Nanobody variants against an ABM domain-containing protein

Target, an ABM domain-containing protein: MTVIVAGKVYVDPEKRDRYVEGHQVIVEKARAHPGCLDVVISADTLEPGRVNIFEYWESEEVLNAWRAISPRPTYSAEIRDGEVFKHRVSYSGPPFD

Starting nanobody, numbered sequentially rather than by an antibody scheme: EVQLVESGGGLVKPGGSLRLSCAASGFTFSDYAMFWFRQAPGKEREFVSAISTEGKAVYADSVKGRFTISRDNAKNSLYLQMNSLRAEDTAVYYCVTMADEDDKLEQYWGQGTLVTVSS

Folding the sequences together gives this model.
Amino acid sequence: MTVIVAGKVYVDPEKRDRYVEGHQVIVEKARAHPGCLDVVISADTLEPGRVNIFEYWESEEVLNAWRAISPRPTYSAEIRDGEVFKHRVSYSGPPFD
Amino acid sequence: EVQLVESGGGLVKPGGSLRLSCAASGFTFSDYAMFWFRQAPGKEREFVSAISTEGKAVYADSVKGRFTISRDNAKNSLYLQMNSLRAEDTAVYYCVTMADEDDKLEQYWGQGTLVTVSS
């Protein structure tokens, strides 16, 4: 069963772009990890302090392996607010069906 | 240039044991985490086990307590000891890593070794 981890976090708007750029290495490593389908960490087009998060994994087990065994760079950034959830996917199909 | 070659597959009865090996070359083996995945006929591939550069092991729930992953960095080799084998363990087993080639991090998959668990 594939899983999606998706949502948003809010940081200081003056630091948001640097925060996003500071994730370039971790996103590159995650995308190369066996069982990763996609990872995106991006600046929101409308809200200056908002960062959008999307992770897509072949299974919860590969997500857990990523979290447990791959080192993650430490970033010093205050997250002021956020709403990020894990979604266990029962079906995936074409976007217009 | 990166090569992963699995061996040790075969036919075994339920309850039996097998030890898989993966010989790695073309990259600095000790710098990268190593993985076992498997694919049964007509099914999607699935995660089996992973081992970090420091030897920390992670297992799929379906194999915990029966399978043991290990690595020997001096021999550039990855192992999977499979005990208490069941019919549902029948699959092609793949050795997998992510490694740098020409400053680009890529996934590499071996050709696989077939494990058949049958009476």

All structures and effects on binding described here are computed predictions, not laboratory measurements.

1. Q: In the starting design, the first baseline, binder Phe35 rests against target His33, Pro34 and Ile69, and binder Met98 against target Ala32 and His33. What does F35Q/M98H do?
A: Predicted binding is greatly reduced, and the baseline stands. The variant cannot be placed reliably on the target. Both mutations put polar groups where hydrophobic side chains meet the same patch, a plausible cause, although their effects cannot be separated.

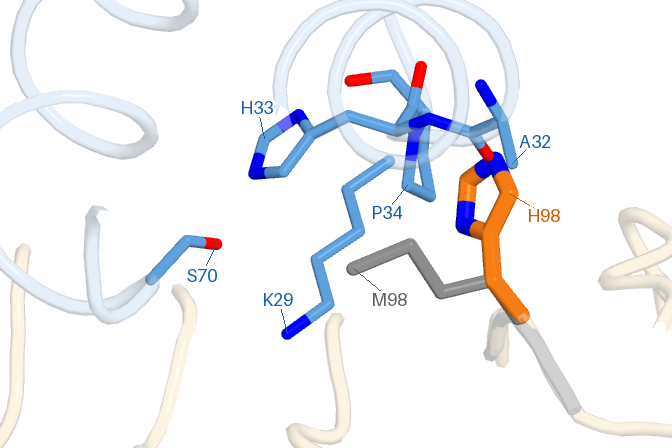
M98H drawn on the baseline structure, with the old side chain gray, the new one orange and target Lys29, Ala32, His33, Pro34 and Ser70 blue. In every panel, a dashed line is a polar contact in that particular model; some don't hold up in repeat predictions, and the text doesn't count them.

2. Q: Binder Lys56 hydrogen-bonds to the backbone of target Ala68. Binder Gln107 bonds to the backbone of target Ala32 and His33 and touches Pro34. How does K56F/Q107R fare?
A: Predicted binding is improved, and both mutations enter the baseline. Phe56 lies against target Ala68. Arg107 hydrogen-bonds to the target backbone at Arg31, Ala32, His33 and Cys36 while leaning on Ala32 and Pro34. Arginine's reach and hydrogen-bond donors suit exposed backbone carbonyls, but either mutation could supply the gain.

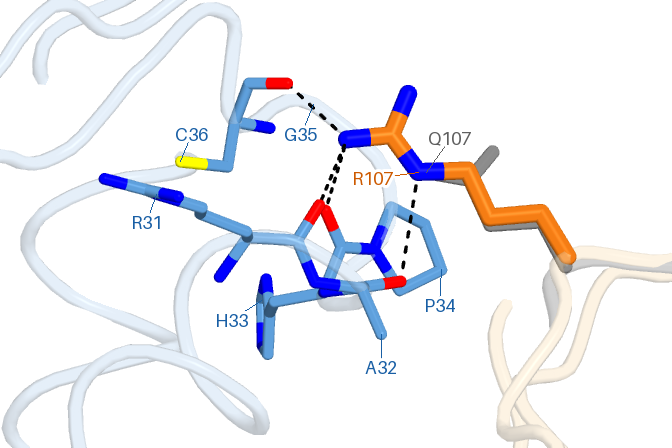
Q107R with the target stretch from Arg31 to Cys36.

3. Q: Binder Phe35 meets target His33, Pro34 and Ile69, while binder Leu105 in CDR3 meets Lys29 and Ala32 on a target helix. What follows from F35Y/L105W?
A: Predicted binding is essentially unchanged, so neither mutation is kept. Tyr35 retains the ring's contacts and adds a hydrogen bond to target His33. Trp105 lies along target Glu28 and Lys29, and binder Met98 now also reaches Lys29. These contacts may add little, or the mutations may offset each other.

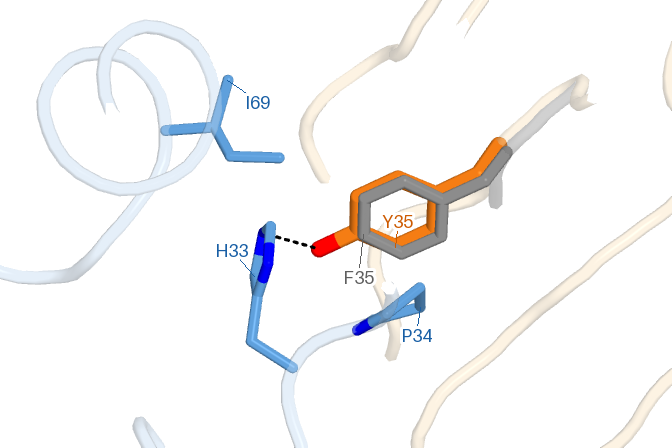
F35Y with target His33, Pro34 and Ile69.

4. Q: Binder Met98 in CDR3 covers target Ala32, His33 and Pro34, where a helix gives way to a loop. What is the effect of M98E?
A: This single mutation sharply reduces predicted binding and is dropped. No dependable bound arrangement emerges. Glutamate is close to methionine in length, so the likely problem is charge: a carboxylate is costly to strip of water against a largely nonpolar surface.

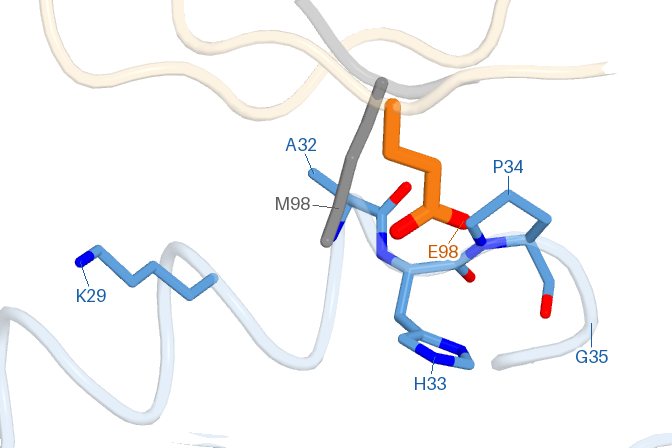
M98E drawn on the baseline structure with target Lys29 and Ala32 through Gly35.

5. Q: Binder Phe56 in CDR2 touches target Ala68, and binder Val96 in CDR3 touches target Pro34. What happens with F56D/V96L?
A: Predicted binding is much reduced, leaving the baseline in place. The variant's position on the target is uncertain. Aspartate brings charge to a nonpolar contact, and the larger leucine may crowd target Pro34; either or both could be responsible.

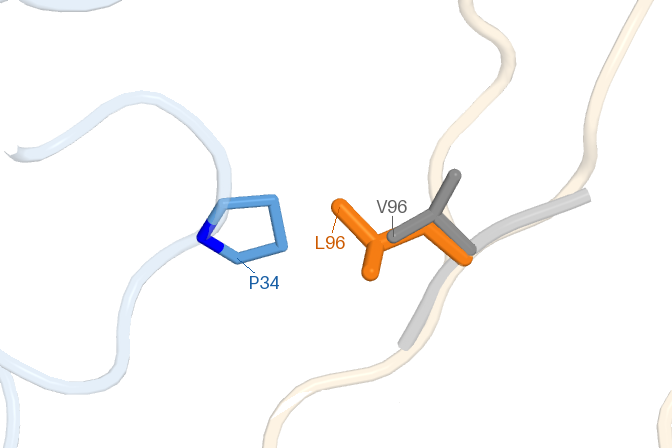
V96L drawn on the baseline structure with target Pro34.

6. Q: Binder Thr97 only grazes target Pro34, whereas binder Leu105 sits against target Lys29 and Ala32. How does T97I/L105D compare with the baseline?
A: The pair greatly reduces predicted binding and is discarded. There is no trustworthy complex to inspect. Aspartate could in principle pair with target Lys29, but it probably cannot replace leucine's hydrophobic cover of the helix. Isoleucine might also disturb the base of CDR3.

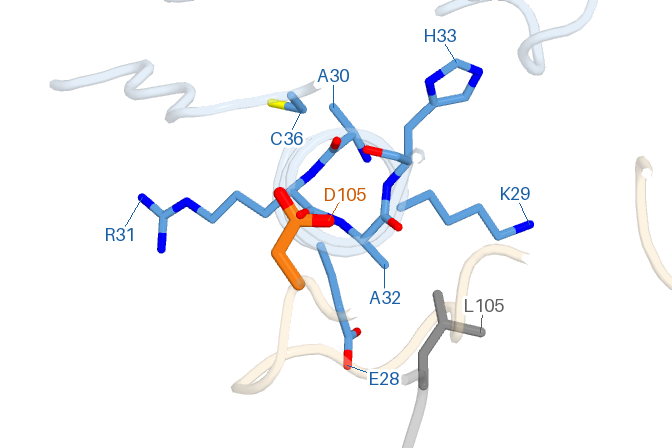
L105D drawn on the baseline structure with target Glu28 through His33 and Cys36.

7. Q: Binder Phe56 leans on target Ala68, and binder Glu106 has no lasting contact with the target. What does F56S/E106R do?
A: Predicted binding is strongly reduced, and the baseline stays. Neither new side chain holds a target contact. Losing the ring beside Ala68 may matter, as may reversing a charge in CDR3, but this trial cannot distinguish the two.

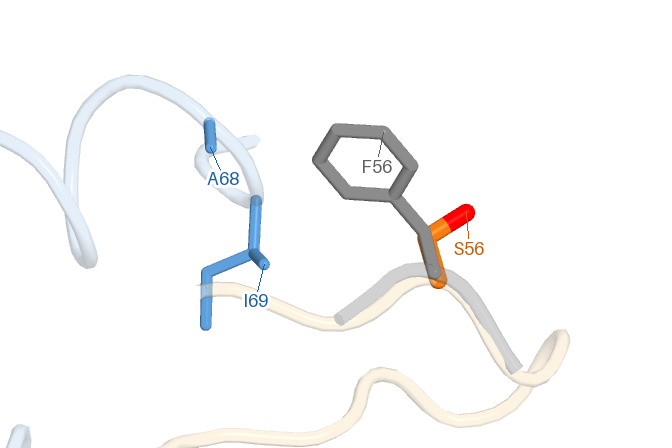
F56S with target Ala68 and Ile69.

8. Q: Binder Thr53 lies in CDR2 and makes no consistent target contact. What comes of T53E?
A: Predicted binding is improved, and Glu53 joins the baseline. The glutamate makes no consistent contact either, so the contacts do not explain the gain. An effect on loop shape or overall charge is possible.

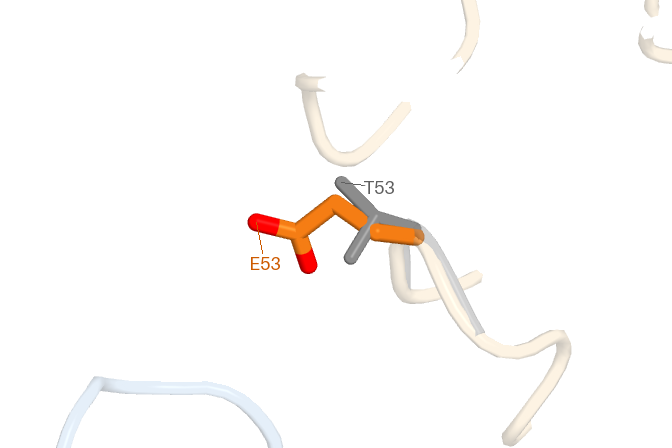
T53E, with no target residue near enough to be drawn.

9. Q: Binder Phe35 in CDR1 spans His33 and Pro34 of the target loop and Ile69 of a target helix. How does F35W fare?
A: Predicted binding is greatly reduced, so phenylalanine remains. The variant has no reliable placement. Since tyrosine is accommodated in trial 3, the site seems to accept a six-membered ring, even with a hydroxyl, but to lack room for tryptophan's fused rings.

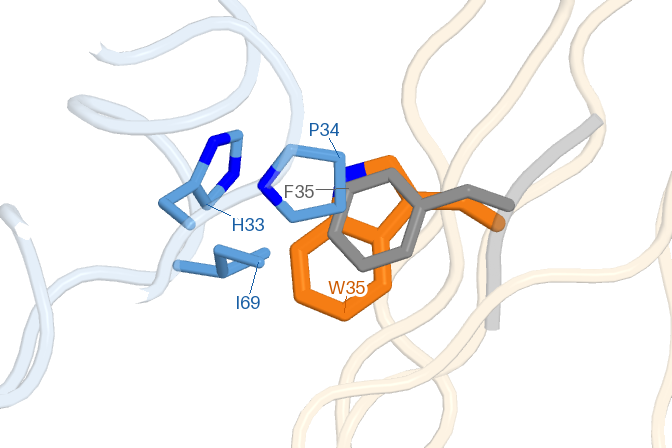
F35W with target His33, Pro34 and Ile69.

10. Q: Binder Arg107 hydrogen-bonds to the backbone of target Arg31, Ala32, His33 and Cys36 and rests on Ala32. What is the effect of R107S?
A: Predicted binding is about the same, and the baseline keeps arginine. Ser107 retains only the backbone bond to target Ala32. The wider network therefore appears dispensable, a reason for caution in crediting arginine with the gain in trial 2.

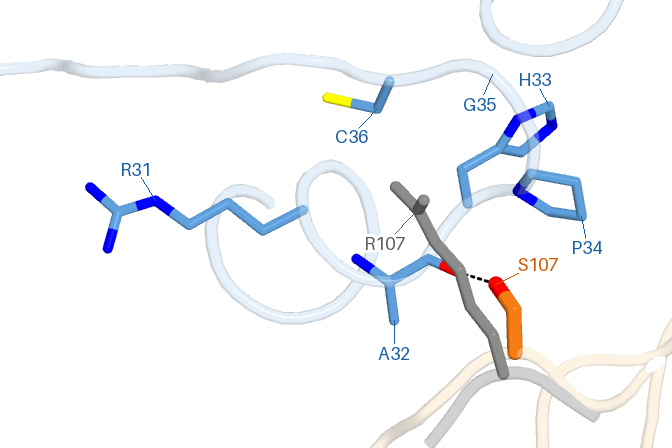
R107S with the target stretch from Arg31 to Cys36.

11. Q: Binder Ala33 in CDR1 just brushes target Ile69, and binder Leu105 contacts target Lys29 and Ala32. What happens with A33P/L105W?
A: The pair improves predicted binding and is carried forward. Binder Pro33 settles against target Ile69, Trp105 lies along target Glu28 and Lys29, and binder Met98 gains contact with Lys29. Because L105W brings no net gain alongside F35Y in trial 3, proline's closer nonpolar fit is a tempting explanation, though it is not tested alone.

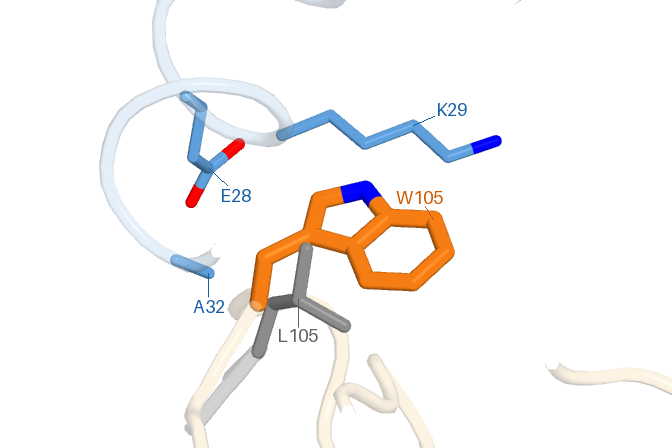
L105W with target Glu28, Lys29 and Ala32.

12. Q: Binder Ser52 in CDR2 sits against target Ile69, and binder Thr97 lightly touches target Pro34. What does S52I/T97V do?
A: Predicted binding is severely reduced, and neither mutation is kept. The complex cannot be modelled with confidence. Isoleucine may be too bulky for serine's place. Alternatively, the hydroxyl of Thr97 may support the binder's structure, since trial 6 also removes it with a similar result.

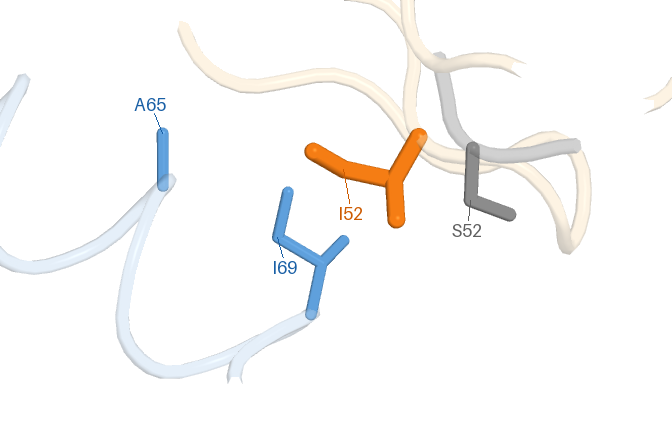
S52I with target Ala65 and Ile69.

13. Q: Binder Lys104 skims target Glu28, while binder Trp105 covers target Glu28 and Lys29. How does K104E/W105Q turn out?
A: A large reduction in predicted binding leaves the baseline as it is. Glu104 holds no target contact, and Gln105 touches target Ala32 instead. Binder Met98 loses target Lys29, and binder Arg107 no longer rests against target Ala32. Loss of hydrophobic cover may loosen this edge, and Glu104 may also be repelled by target Glu28.

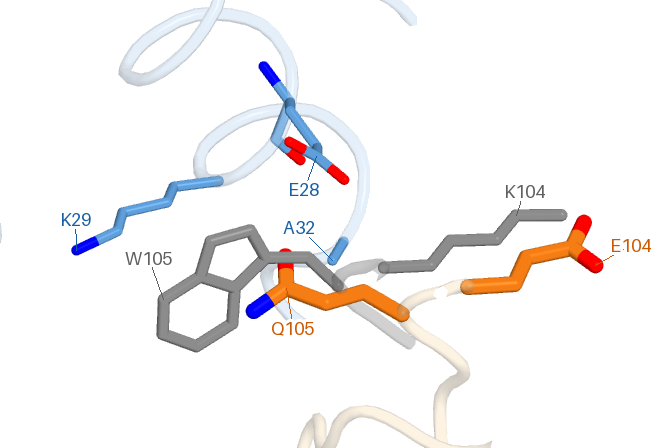
K104E/W105Q with target Glu28, Lys29 and Ala32.

14. Q: Binder Val58 in CDR2 meets Ala65 on a target helix, and binder Glu106 now grazes target Ala32. What follows from V58L/E106K?
A: Predicted binding is greatly reduced, and the pair is set aside. Both new residues keep those contacts, but binder Ser52 loses target Ile69. The longer leucine may push CDR2 away from the helix. As in trial 7, however, position 106 turns positive, so charge could also be the cause.

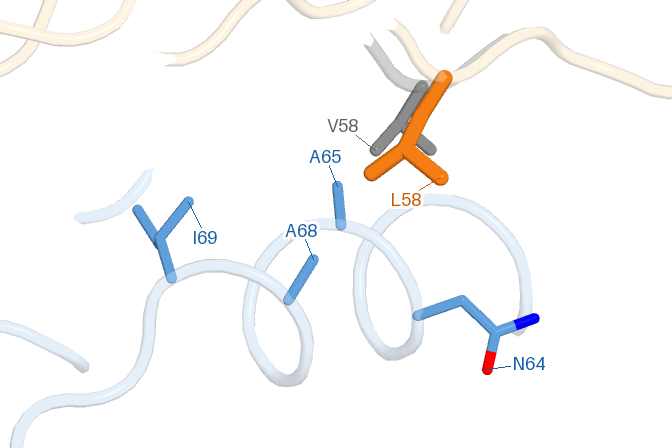
V58L with target Asn64, Ala65, Ala68 and Ile69.

15. Q: In the current baseline, binder Phe56 makes only glancing contact with target Ala68 and Ile69. What does F56I do?
A: It leaves predicted binding effectively unchanged, and Phe56 stays. Isoleucine touches the same residues just as lightly. An aromatic ring seems unnecessary at this peripheral position, at least when another hydrophobic side chain replaces it.

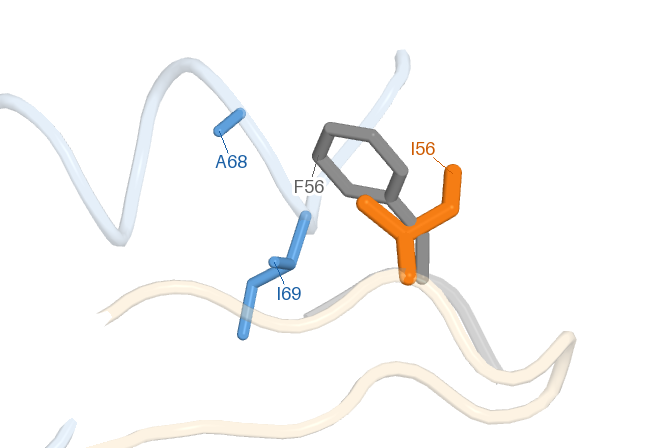
F56I with target Ala68 and Ile69.

16. Q: Binder Phe35 presses against target His33, Pro34 and Ile69, while binder Phe56 brushes target Ala68 and Ile69. How does F35R/F56V fare?
A: Predicted binding is sharply reduced, so the baseline holds. No credible placement is found. Given that the similar F56I is tolerated, suspicion falls mainly on Arg35, which would put a long, charged side chain into a snug, mostly nonpolar site.

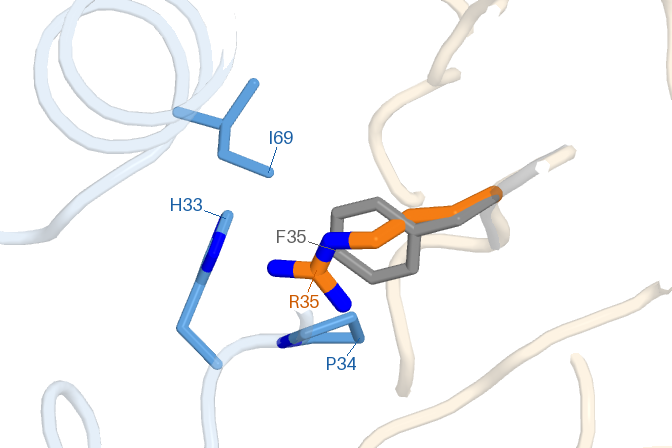
F35R drawn on the baseline structure with target His33, Pro34 and Ile69.

17. Q: Binder Glu53 has no persistent target contact, and binder Trp105 lies over target Glu28 and Lys29. What is the effect of E53D/W105L?
A: Predicted binding is roughly unchanged, and the baseline is retained. Asp53 preserves the negative charge, still without a steady contact, while Leu105 touches target Glu28, Lys29 and Ala32. Either hydrophobic residue seems to serve at 105, which fits the idea that binder Pro33 contributes in trial 11.

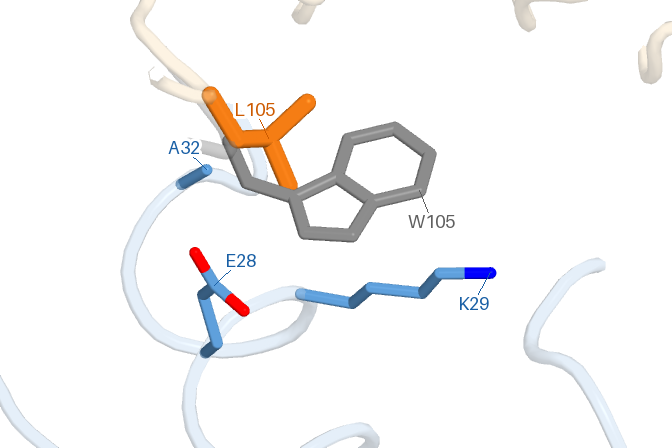
W105L with target Glu28, Lys29 and Ala32.

18. Q: Binder Met98 reaches across target Lys29, Ala32, His33 and Pro34. What happens with M98A?
A: Predicted binding is reduced, and methionine stays. Ala98 reaches only target Ala32, which binder Trp105 now also touches. The lost packing probably explains the decline. It is milder than with glutamate in trial 4, suggesting that a gap here costs less than a buried charge.

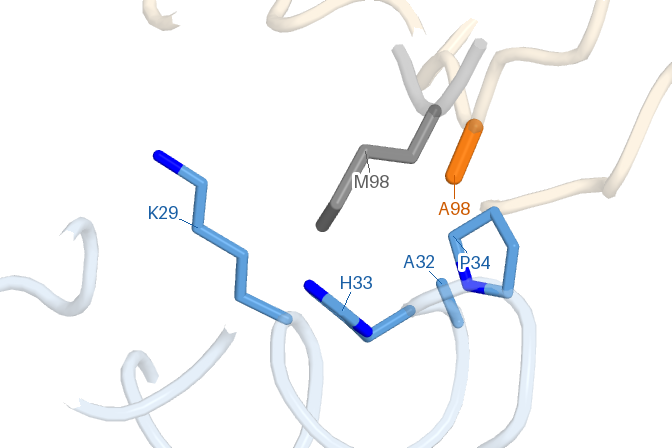
M98A with target Lys29, Ala32, His33 and Pro34.

19. Q: Binder Phe56 lies at the fringe of target Ala68 and Ile69, and binder Met98 contacts target Lys29, Ala32, His33 and Pro34. What does F56Y/M98E do?
A: Predicted binding is greatly reduced, and neither mutation is adopted. The bound arrangement is uncertain. M98E has the same effect alone in trial 4, so it is the probable cause, and little can be concluded about Tyr56.

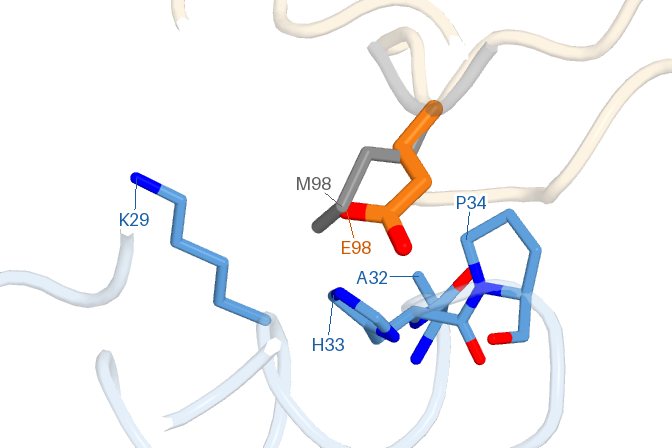
M98E drawn on the baseline structure with target Lys29, Ala32, His33 and Pro34.

The best design overall carries A33P/T53E/K56F/L105W/Q107R. Its predicted binding is greatly improved over the start, and its interface is modelled with confidence.

Final sequence: EVQLVESGGGLVKPGGSLRLSCAASGFTFSDYPMFWFRQAPGKEREFVSAISEEGFAVYADSVKGRFTISRDNAKNSLYLQMNSLRAEDTAVYYCVTMADEDDKWERYWGQGTLVTVSS

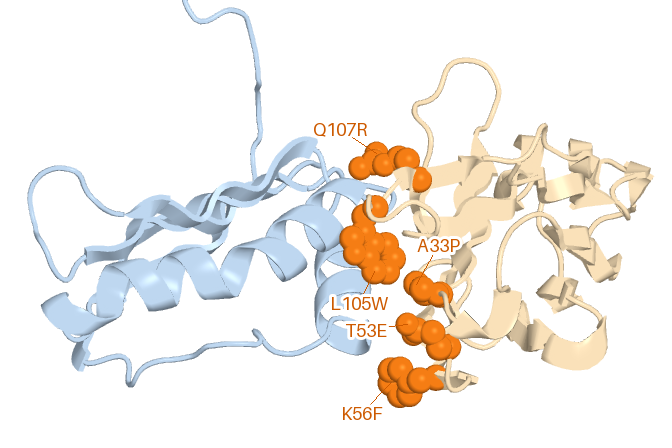
The final complex, with the target pale blue, the binder pale orange and the side chains that differ from the start as orange spheres.

The predictions favor a largely hydrophobic binder surface around target Ala32, His33 and Pro34 and along the helix bearing Val62, Ala65 and Ile69. At its center, binder position 35 suits a single aromatic ring, and 98 a long nonpolar side chain such as methionine. Tryptophan or leucine at 105 covers the target helix near Lys29. Binder Pro33 and Ser52 meet target Ile69, while the compact Val58 and Val96 meet target Ala65 and Pro34, respectively. Framework Phe37 and Phe47 extend this surface over target Val62, though neither is varied.

At binder position 107, arginine and serine both hydrogen-bond to the target backbone and fare similarly. Position 56 accepts phenylalanine or isoleucine, and an acidic residue is favored at 53 despite having no steady contact.

The predictions most clearly disfavor tryptophan at binder position 35 and glutamate or alanine at 98. With less certainty, because the mutations come in pairs, they also argue against glutamine or arginine at 35, aspartate or glutamine at 105, small polar residues at 56, larger side chains at 52, 58 and 96, nonpolar replacements for Thr97, and charge reversals at 104 and 106.